# Design review: a nanobody against thiosulfate sulfurtransferase GlpE

Target, GlpE from Halieaceae: MIVVETTEAVLSYKRISIDEAKALIDSGGATVGDVRAADAYLEGCIENAIHIQQETLDEFLASADRDKPLVIYCYHGNSSQGAANYFWEQGFEEVYSVDGGYEAWRLKY

Starting nanobody: QVQLVESGGGSVQAGGSLRLSCAASGVIDSLVTMGWFRQAPGKQREFVAAIRLRDDYTYYADSVKGRFTITRDNAKNTMYLQMDSLKPEDTAVYYCNARTYDPSWEELNYWGQGTQVTVSS

Here is the predicted structure of the unmutated complex.
């Protein structure tokens, strides 16, 4: 029997849909980060999401469990990609950006 | 506000070795990743290797994995690329890169001026 090894690309972060994000969050092991403005976060957010602000970023980085999946979202899924890449570069092993952001999330969930 | 200065390029025979250095200066506290890119004549600039500054995690393009090793010296703010088993296809200008992010999470990249590496058959 010949064992075929697949070559995997080096990944920094991964883009996921709101449905994939929902599944990760419901599994109970993910940290959810909201990188929107404070007023947007207070108006409505994904349940148990941590608001990540520049003012509290160092505290988040010091306390976070880098071995847990980190799901990052913004308004529409654009700036969350940069944020997700930043967190992967800060040593988070499994980082996701949510396509469609909170706007897509709130319309479905 | 970040300056990157490469050194260590040169000419070598196939199978030989070279070590590149990149010294970083300026406002460097916010940098998150440093790395190497290369550009051969008529080709696009391509990723070679990088190191995450928080934990020294390293990653490589498939074409150089096992032959190139990236390291750094925190005390000197200097990153190194050890290039072993060099091949003619490694011939390129090698650029040091450093990455940070602005408050809007947009990626900001700083580049050195490049150092030539030439590998002859």

The site centred on a helical stretch of the target from Gly82 to Gln90, with the loop residues Arg66, Gly91 and Glu93 nearby. In the starting nanobody, numbered sequentially along its chain, Val32, Thr33, Arg99 and Tyr101 surrounded target Glu89. In CDR2, Arg52, Tyr57 and Tyr59 lay against target Trp88, and Arg54 against target Arg66 and Gln90. Trp105 in CDR3 covered target Leu57, Gly82, Ala83 and Tyr86.

Every structure, gain, loss and unchanged result described here was estimated by computation, and none was measured. Each round applied swaps to the working design, the best nanobody up to that point.

## The CDR loops around target Trp88 and Glu89

Round 1 put alanine in place of Thr33, arginine in place of Tyr57 and glutamine in place of Glu107, and the modelled interface deteriorated. Arg57 traded contact with target Trp88 for a salt bridge to target Glu93, while Ala33 lost the hydrogen bond to target Glu89 and scarcely reached it. The nanobody shifted, and Tyr101 no longer lay against that glutamate. Looser packing there may have outweighed the new bridge.

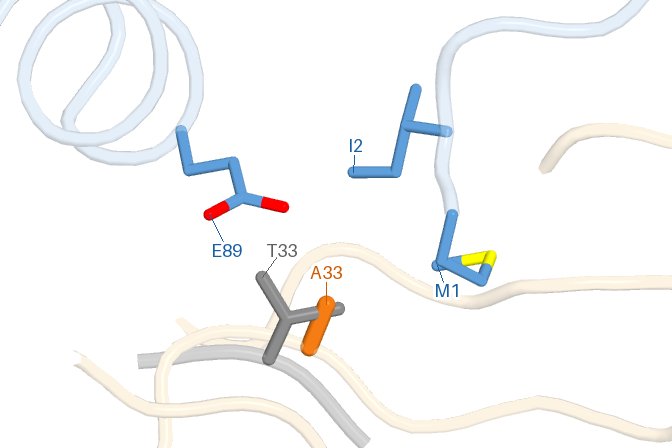
Alanine in place of Thr33 near target Met1, Ile2 and Glu89, with the old side chain gray, the new one orange and target residues blue. The close-ups each come from a single predicted structure, whose polar contacts are dashed; the text follows the consensus of the predictions, so the two can differ.

Round 2 tried tyrosine in place of Val32, aspartate in place of Arg54 and threonine in place of Tyr101. The modelled interface deteriorated sharply, leaving no reliable placement. Val32 and Tyr101 had both rested on target Tyr86 and Glu89, with Tyr101 hydrogen-bonding to target Asn85 and Glu89. Crowding at position 32 and lost reach at 101 were plausible causes.

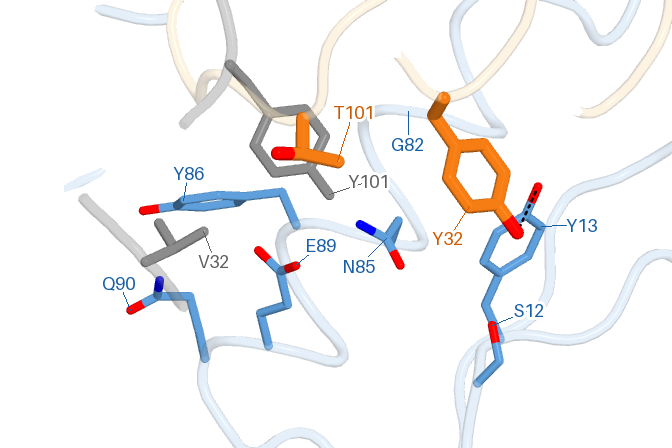
Threonine in place of Tyr101 and tyrosine in place of Val32, near target Asn85, Tyr86 and Glu89.

With tyrosine in place of Arg54, aspartate in place of Tyr59 and histidine in place of Tyr101, the modelled interface deteriorated in round 3. Tyr54 lay along target Arg66, Gln90 and Gly91, and Asp59 left target Trp88 for Ile2 as the nanobody moved. His101 kept only target Tyr86, so losing the tyrosine's hydrogen bonds was a likely cost.

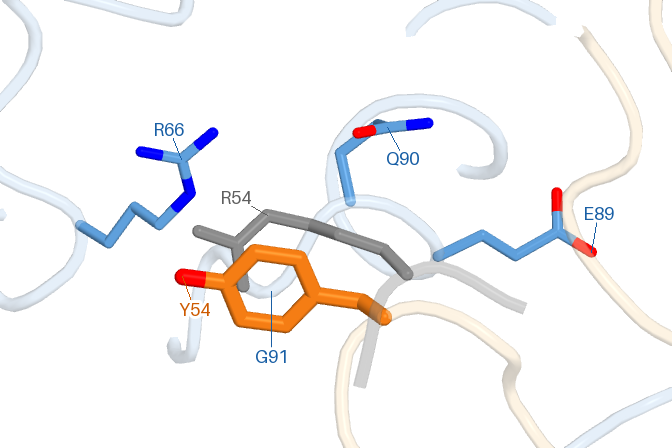
Tyrosine in place of Arg54, beside target Arg66, Gln90 and Gly91.

Round 4 paired glutamate in place of Arg52 with histidine in place of Tyr59, and the modelled interface deteriorated severely. No dependable arrangement emerged. Both original residues had touched target Trp88, and Arg52 had hydrogen-bonded to its backbone. An acid at position 52 may have been repelled by target Glu89 and Glu93.

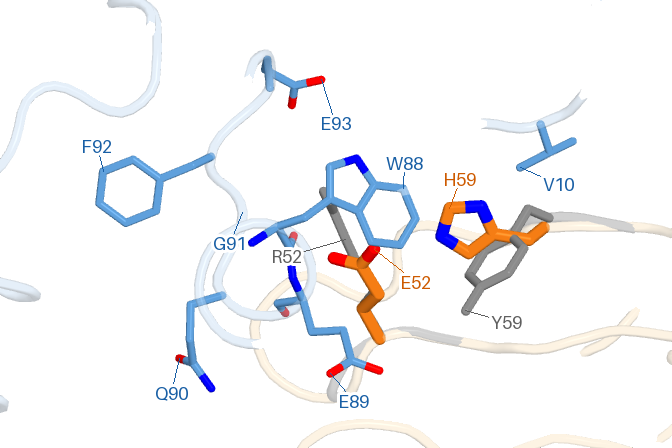
Glutamate in place of Arg52 and histidine in place of Tyr59, laid onto the earlier pose near target Trp88, Glu89 and Glu93.

In round 5, valine in place of Thr33, tyrosine in place of Arg54 and alanine in place of Pro103 left the modelled interface about level, and were not kept. Valine, shaped much like threonine, leaned on target Glu89 without the hydrogen bond. Tyr54 removed a positive charge beside target Arg66, but Arg52 and Tyr57 lost their packing against target Trp88, so gains and losses may have cancelled.

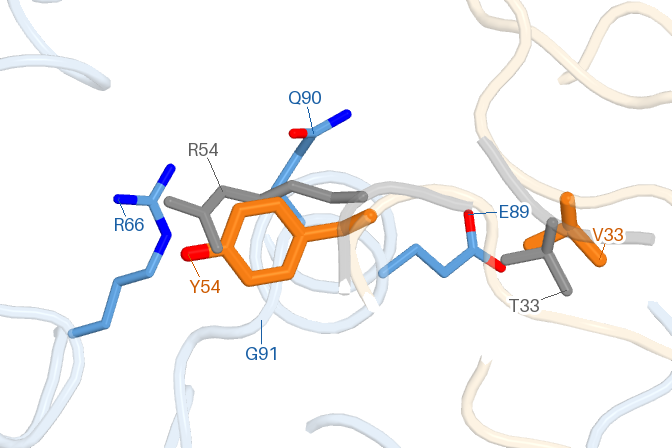
Tyrosine in place of Arg54 and valine in place of Thr33, with target Arg66, Glu89 and Gln90.

Round 6 introduced tyrosine in place of Arg52, phenylalanine in place of Tyr59 and histidine in place of Tyr101. The modelled interface deteriorated greatly, and its geometry was too uncertain to read. Histidine probably again missed the hydrogen bonds to target Asn85 and Glu89, and a large ring at position 52 may have fitted poorly beside target Trp88.

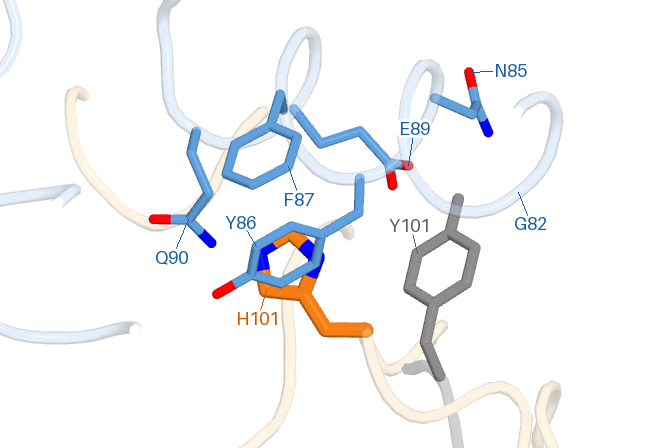
Histidine in place of Tyr101, laid onto the earlier pose near target Asn85, Tyr86 and Glu89.

## The target's charged residues Arg66, Glu89 and Glu93

Round 7 combined tyrosine in place of Arg54, arginine in place of Tyr57 and isoleucine in place of Leu108. The modelled interface improved, and all three entered the working design. Tyr54 gave up a hydrogen bond to the backbone of target Gln90, but covered target Arg66, Gln90 and Gly91 without pairing two positive charges. Arg57 formed a salt bridge with target Glu93, although binder Asp55 also came near that acid. Ile108 made no lasting contact, so the CDR2 swaps were the likelier contributors, their value perhaps masked earlier by accompanying swaps.

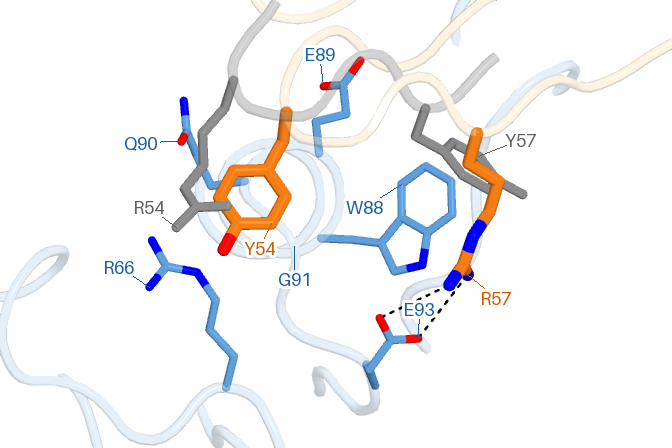
Tyrosine in place of Arg54 and arginine in place of Tyr57, near target Arg66, Trp88 and Glu93.

Glycine in place of Tyr59 and asparagine in place of Arg99 made little difference to the modelled interface in round 8, and neither was adopted. Gly59 gave up target Trp88, suggesting that the ring was dispensable. Asn99 replaced the salt bridge to target Glu89 with a hydrogen bond, so a neutral polar partner appeared sufficient.

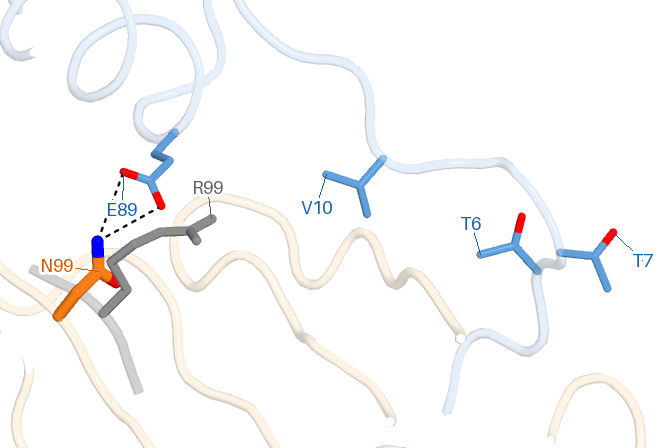
Asparagine in place of Arg99, with target Thr7, Val10 and Glu89.

Round 9 set lysine in place of Tyr54 and tryptophan in place of Arg99, whereupon the modelled interface deteriorated steeply. The nanobody could not be placed with confidence. Lysine would have returned a positive charge to target Arg66, but the starting arginine had been tolerated there. Suspicion therefore also fell on the bulky tryptophan, which replaced a polar partner of target Glu89.

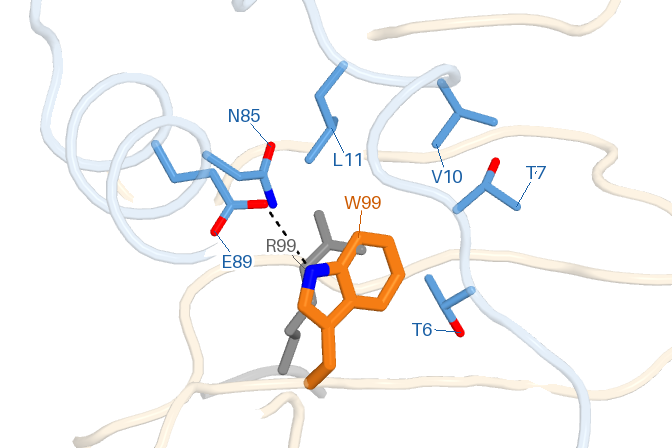
Tryptophan in place of Arg99, near target Val10, Asn85 and Glu89.

Round 10 brought serine in place of Thr33, proline in place of Ser104 and threonine in place of Glu107; the modelled interface deteriorated. Ser33 kept the hydrogen bond to target Glu89, while the CDR3 swaps removed glancing contacts with target Ser79 and Asn85. The nanobody shifted, giving Arg52 and Trp105 new contacts but taking Val32 off target Tyr86. Threonine's missing methyl or proline's rigid backbone could have been responsible.

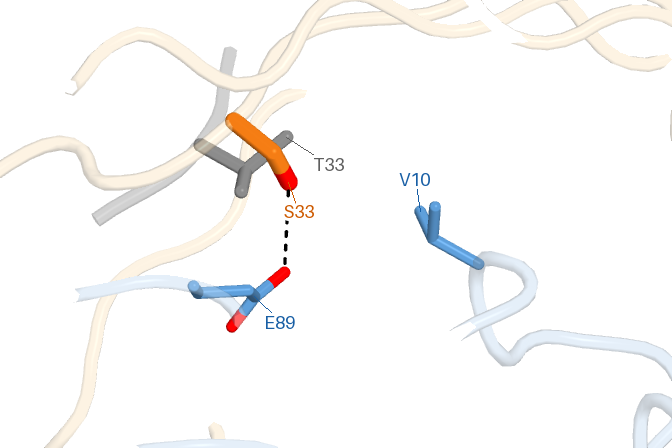
Serine in place of Thr33, beside target Val10 and Glu89.

Given phenylalanine in place of Tyr54 and serine in place of Tyr59, the modelled interface held steady in round 11, and the working design stood. Phe54 still covered target Arg66, Gln90 and Gly91, implying that the ring mattered more than the hydroxyl. Ser59 touched target Val10 instead of Trp88, at no evident cost.

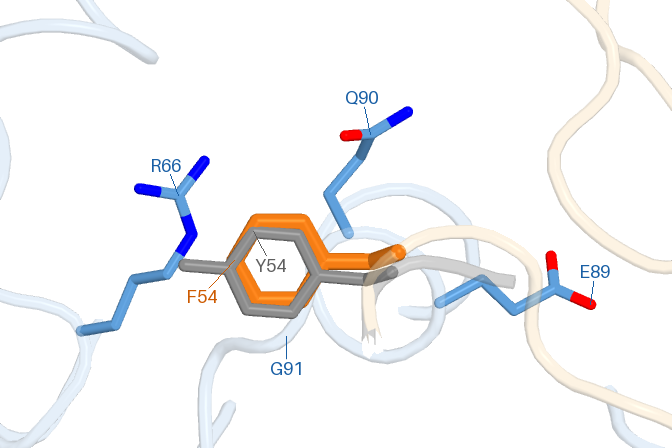
Phenylalanine in place of Tyr54, beside target Arg66, Gln90 and Gly91.

## CDR2 and CDR3 along the target helix

Round 12 used leucine in place of both Arg52 and Trp105, and the modelled interface deteriorated heavily, with no trustworthy pose. In the working design, Trp105 had spanned target Val35, Leu57, Gly82, Ala83, Tyr86 and Phe87, a hydrophobic patch probably too broad for leucine. Leu52 also could not supply arginine's backbone hydrogen bond to target Trp88 or its salt bridge to target Glu93. The two effects could not be separated.

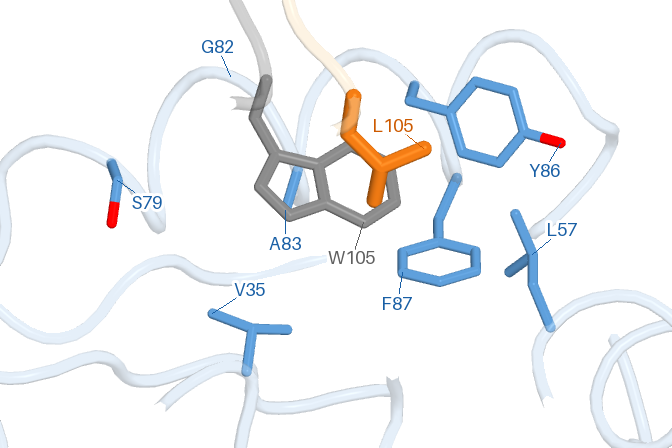
Leucine in place of Trp105, among target Val35, Leu57, Tyr86 and Phe87.

After round 13 put glycine in place of Tyr54 and asparagine in place of Pro103, the modelled interface deteriorated sharply. Gly54 left target Arg66, Gln90 and Gly91 uncovered, and in the shifted pose Arg52 lost its bridge to target Glu93. Position 103 only grazed target Gln54 before and after, making the missing ring the likelier cause.

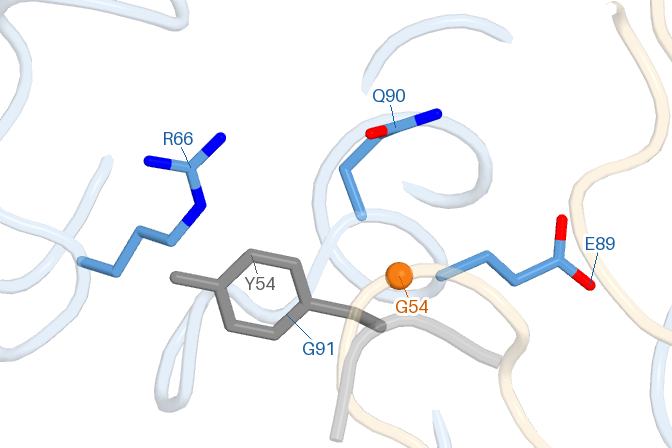
Glycine in place of Tyr54, with target Arg66, Glu89 and Gln90.

Round 14 tried histidine in place of Arg52 and alanine in place of Glu107. The modelled interface improved, and both were carried forward. His52 nestled against target Trp88 and Glu89, without arginine's hydrogen bond or salt bridge, and Ala107 dropped a faint contact with target Asn85. As the nanobody resettled, its Asp55 moved away from target Glu93. Compact packing and less repulsion may have explained the gain, though neither swap was tested alone.

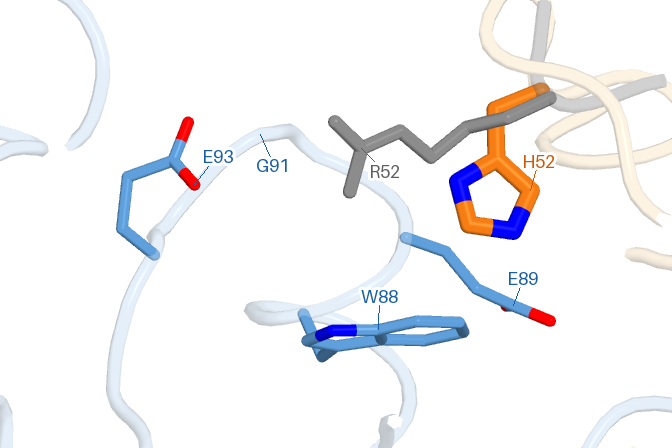
Histidine in place of Arg52, near target Trp88, Glu89 and Glu93.

## CDR1 and the edge of CDR3

In round 15, with tyrosine in place of Val32, methionine in place of Thr33 and tryptophan in place of Pro103, the modelled interface deteriorated severely. No credible placement remained. All three swaps added bulk, and the short CDR1 side chains had sat directly against target Glu89, so crowding was a reasonable inference.

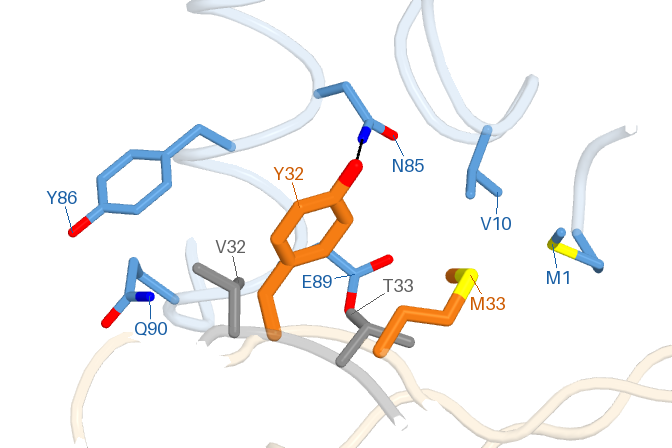
Tyrosine in place of Val32 and methionine in place of Thr33, near target Tyr86 and Glu89.

Round 16 combined valine in place of Thr33, isoleucine in place of Glu106 and aspartate in place of Asn109. The modelled interface was essentially unchanged, and the swaps were set aside. Val33 again substituted packing for the hydrogen bond to target Glu89, suggesting that shape counted most there. Positions 106 and 109 still made no stable contact, and Tyr101 slipped off target Gly82.

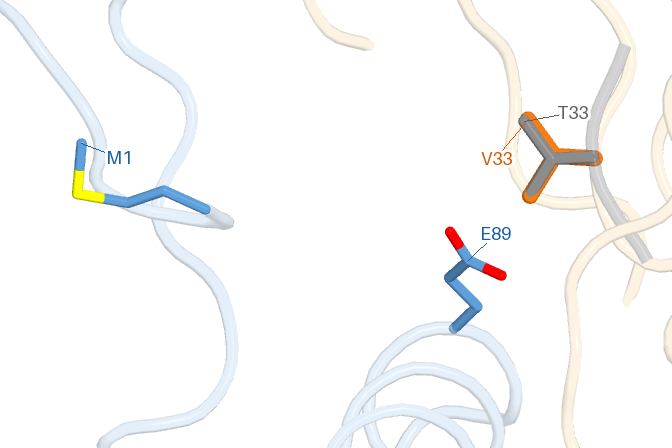
Valine in place of Thr33, with target Met1 and Glu89.

## The whole interface

The best design came from round 14: QVQLVESGGGSVQAGGSLRLSCAASGVIDSLVTMGWFRQAPGKQREFVAAIHLYDDRTYYADSVKGRFTITRDNAKNTMYLQMDSLKPEDTAVYYCNARTYDPSWEAINYWGQGTQVTVSS

It carried Tyr54, Arg57 and Ile108 from round 7, and His52 and Ala107 from round 14. Its modelled interface was greatly improved over the start and was predicted with confidence.

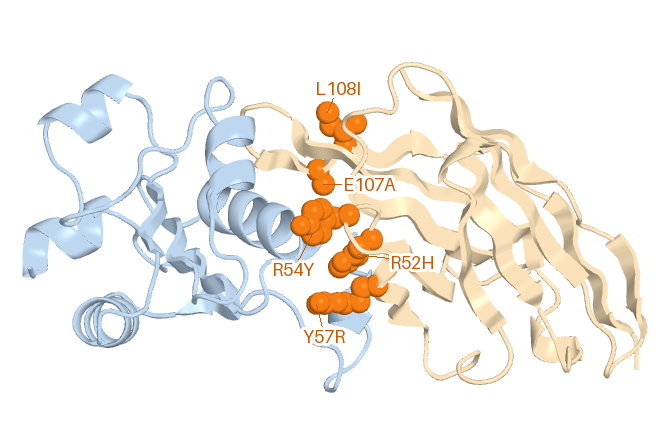
The final complex, with the target pale blue, the nanobody pale orange and side chains that differ from the start as orange spheres.

The predictions favored keeping large aromatics in CDR3: Trp105 on the hydrophobic patch around target Tyr86, and Tyr101 hydrogen-bonding to target Asn85 and Glu89. Around that glutamate they favored valine at binder position 32, a small branched threonine or valine at 33, and a polar partner such as arginine or asparagine at 99. In CDR2 they favored histidine at 52 against target Trp88, an uncharged aromatic ring at 54 beside target Arg66, and arginine at 57 facing target Glu93. Binder positions 59, 106, 108 and 109 appeared more forgiving.

The predictions disfavored bulk at binder positions 32, 33 and 99, smaller side chains at 101 and 105, glutamate, leucine or tyrosine at 52, and glycine or a charge at 54. Because every round combined swaps, each of these preferences remained an inference.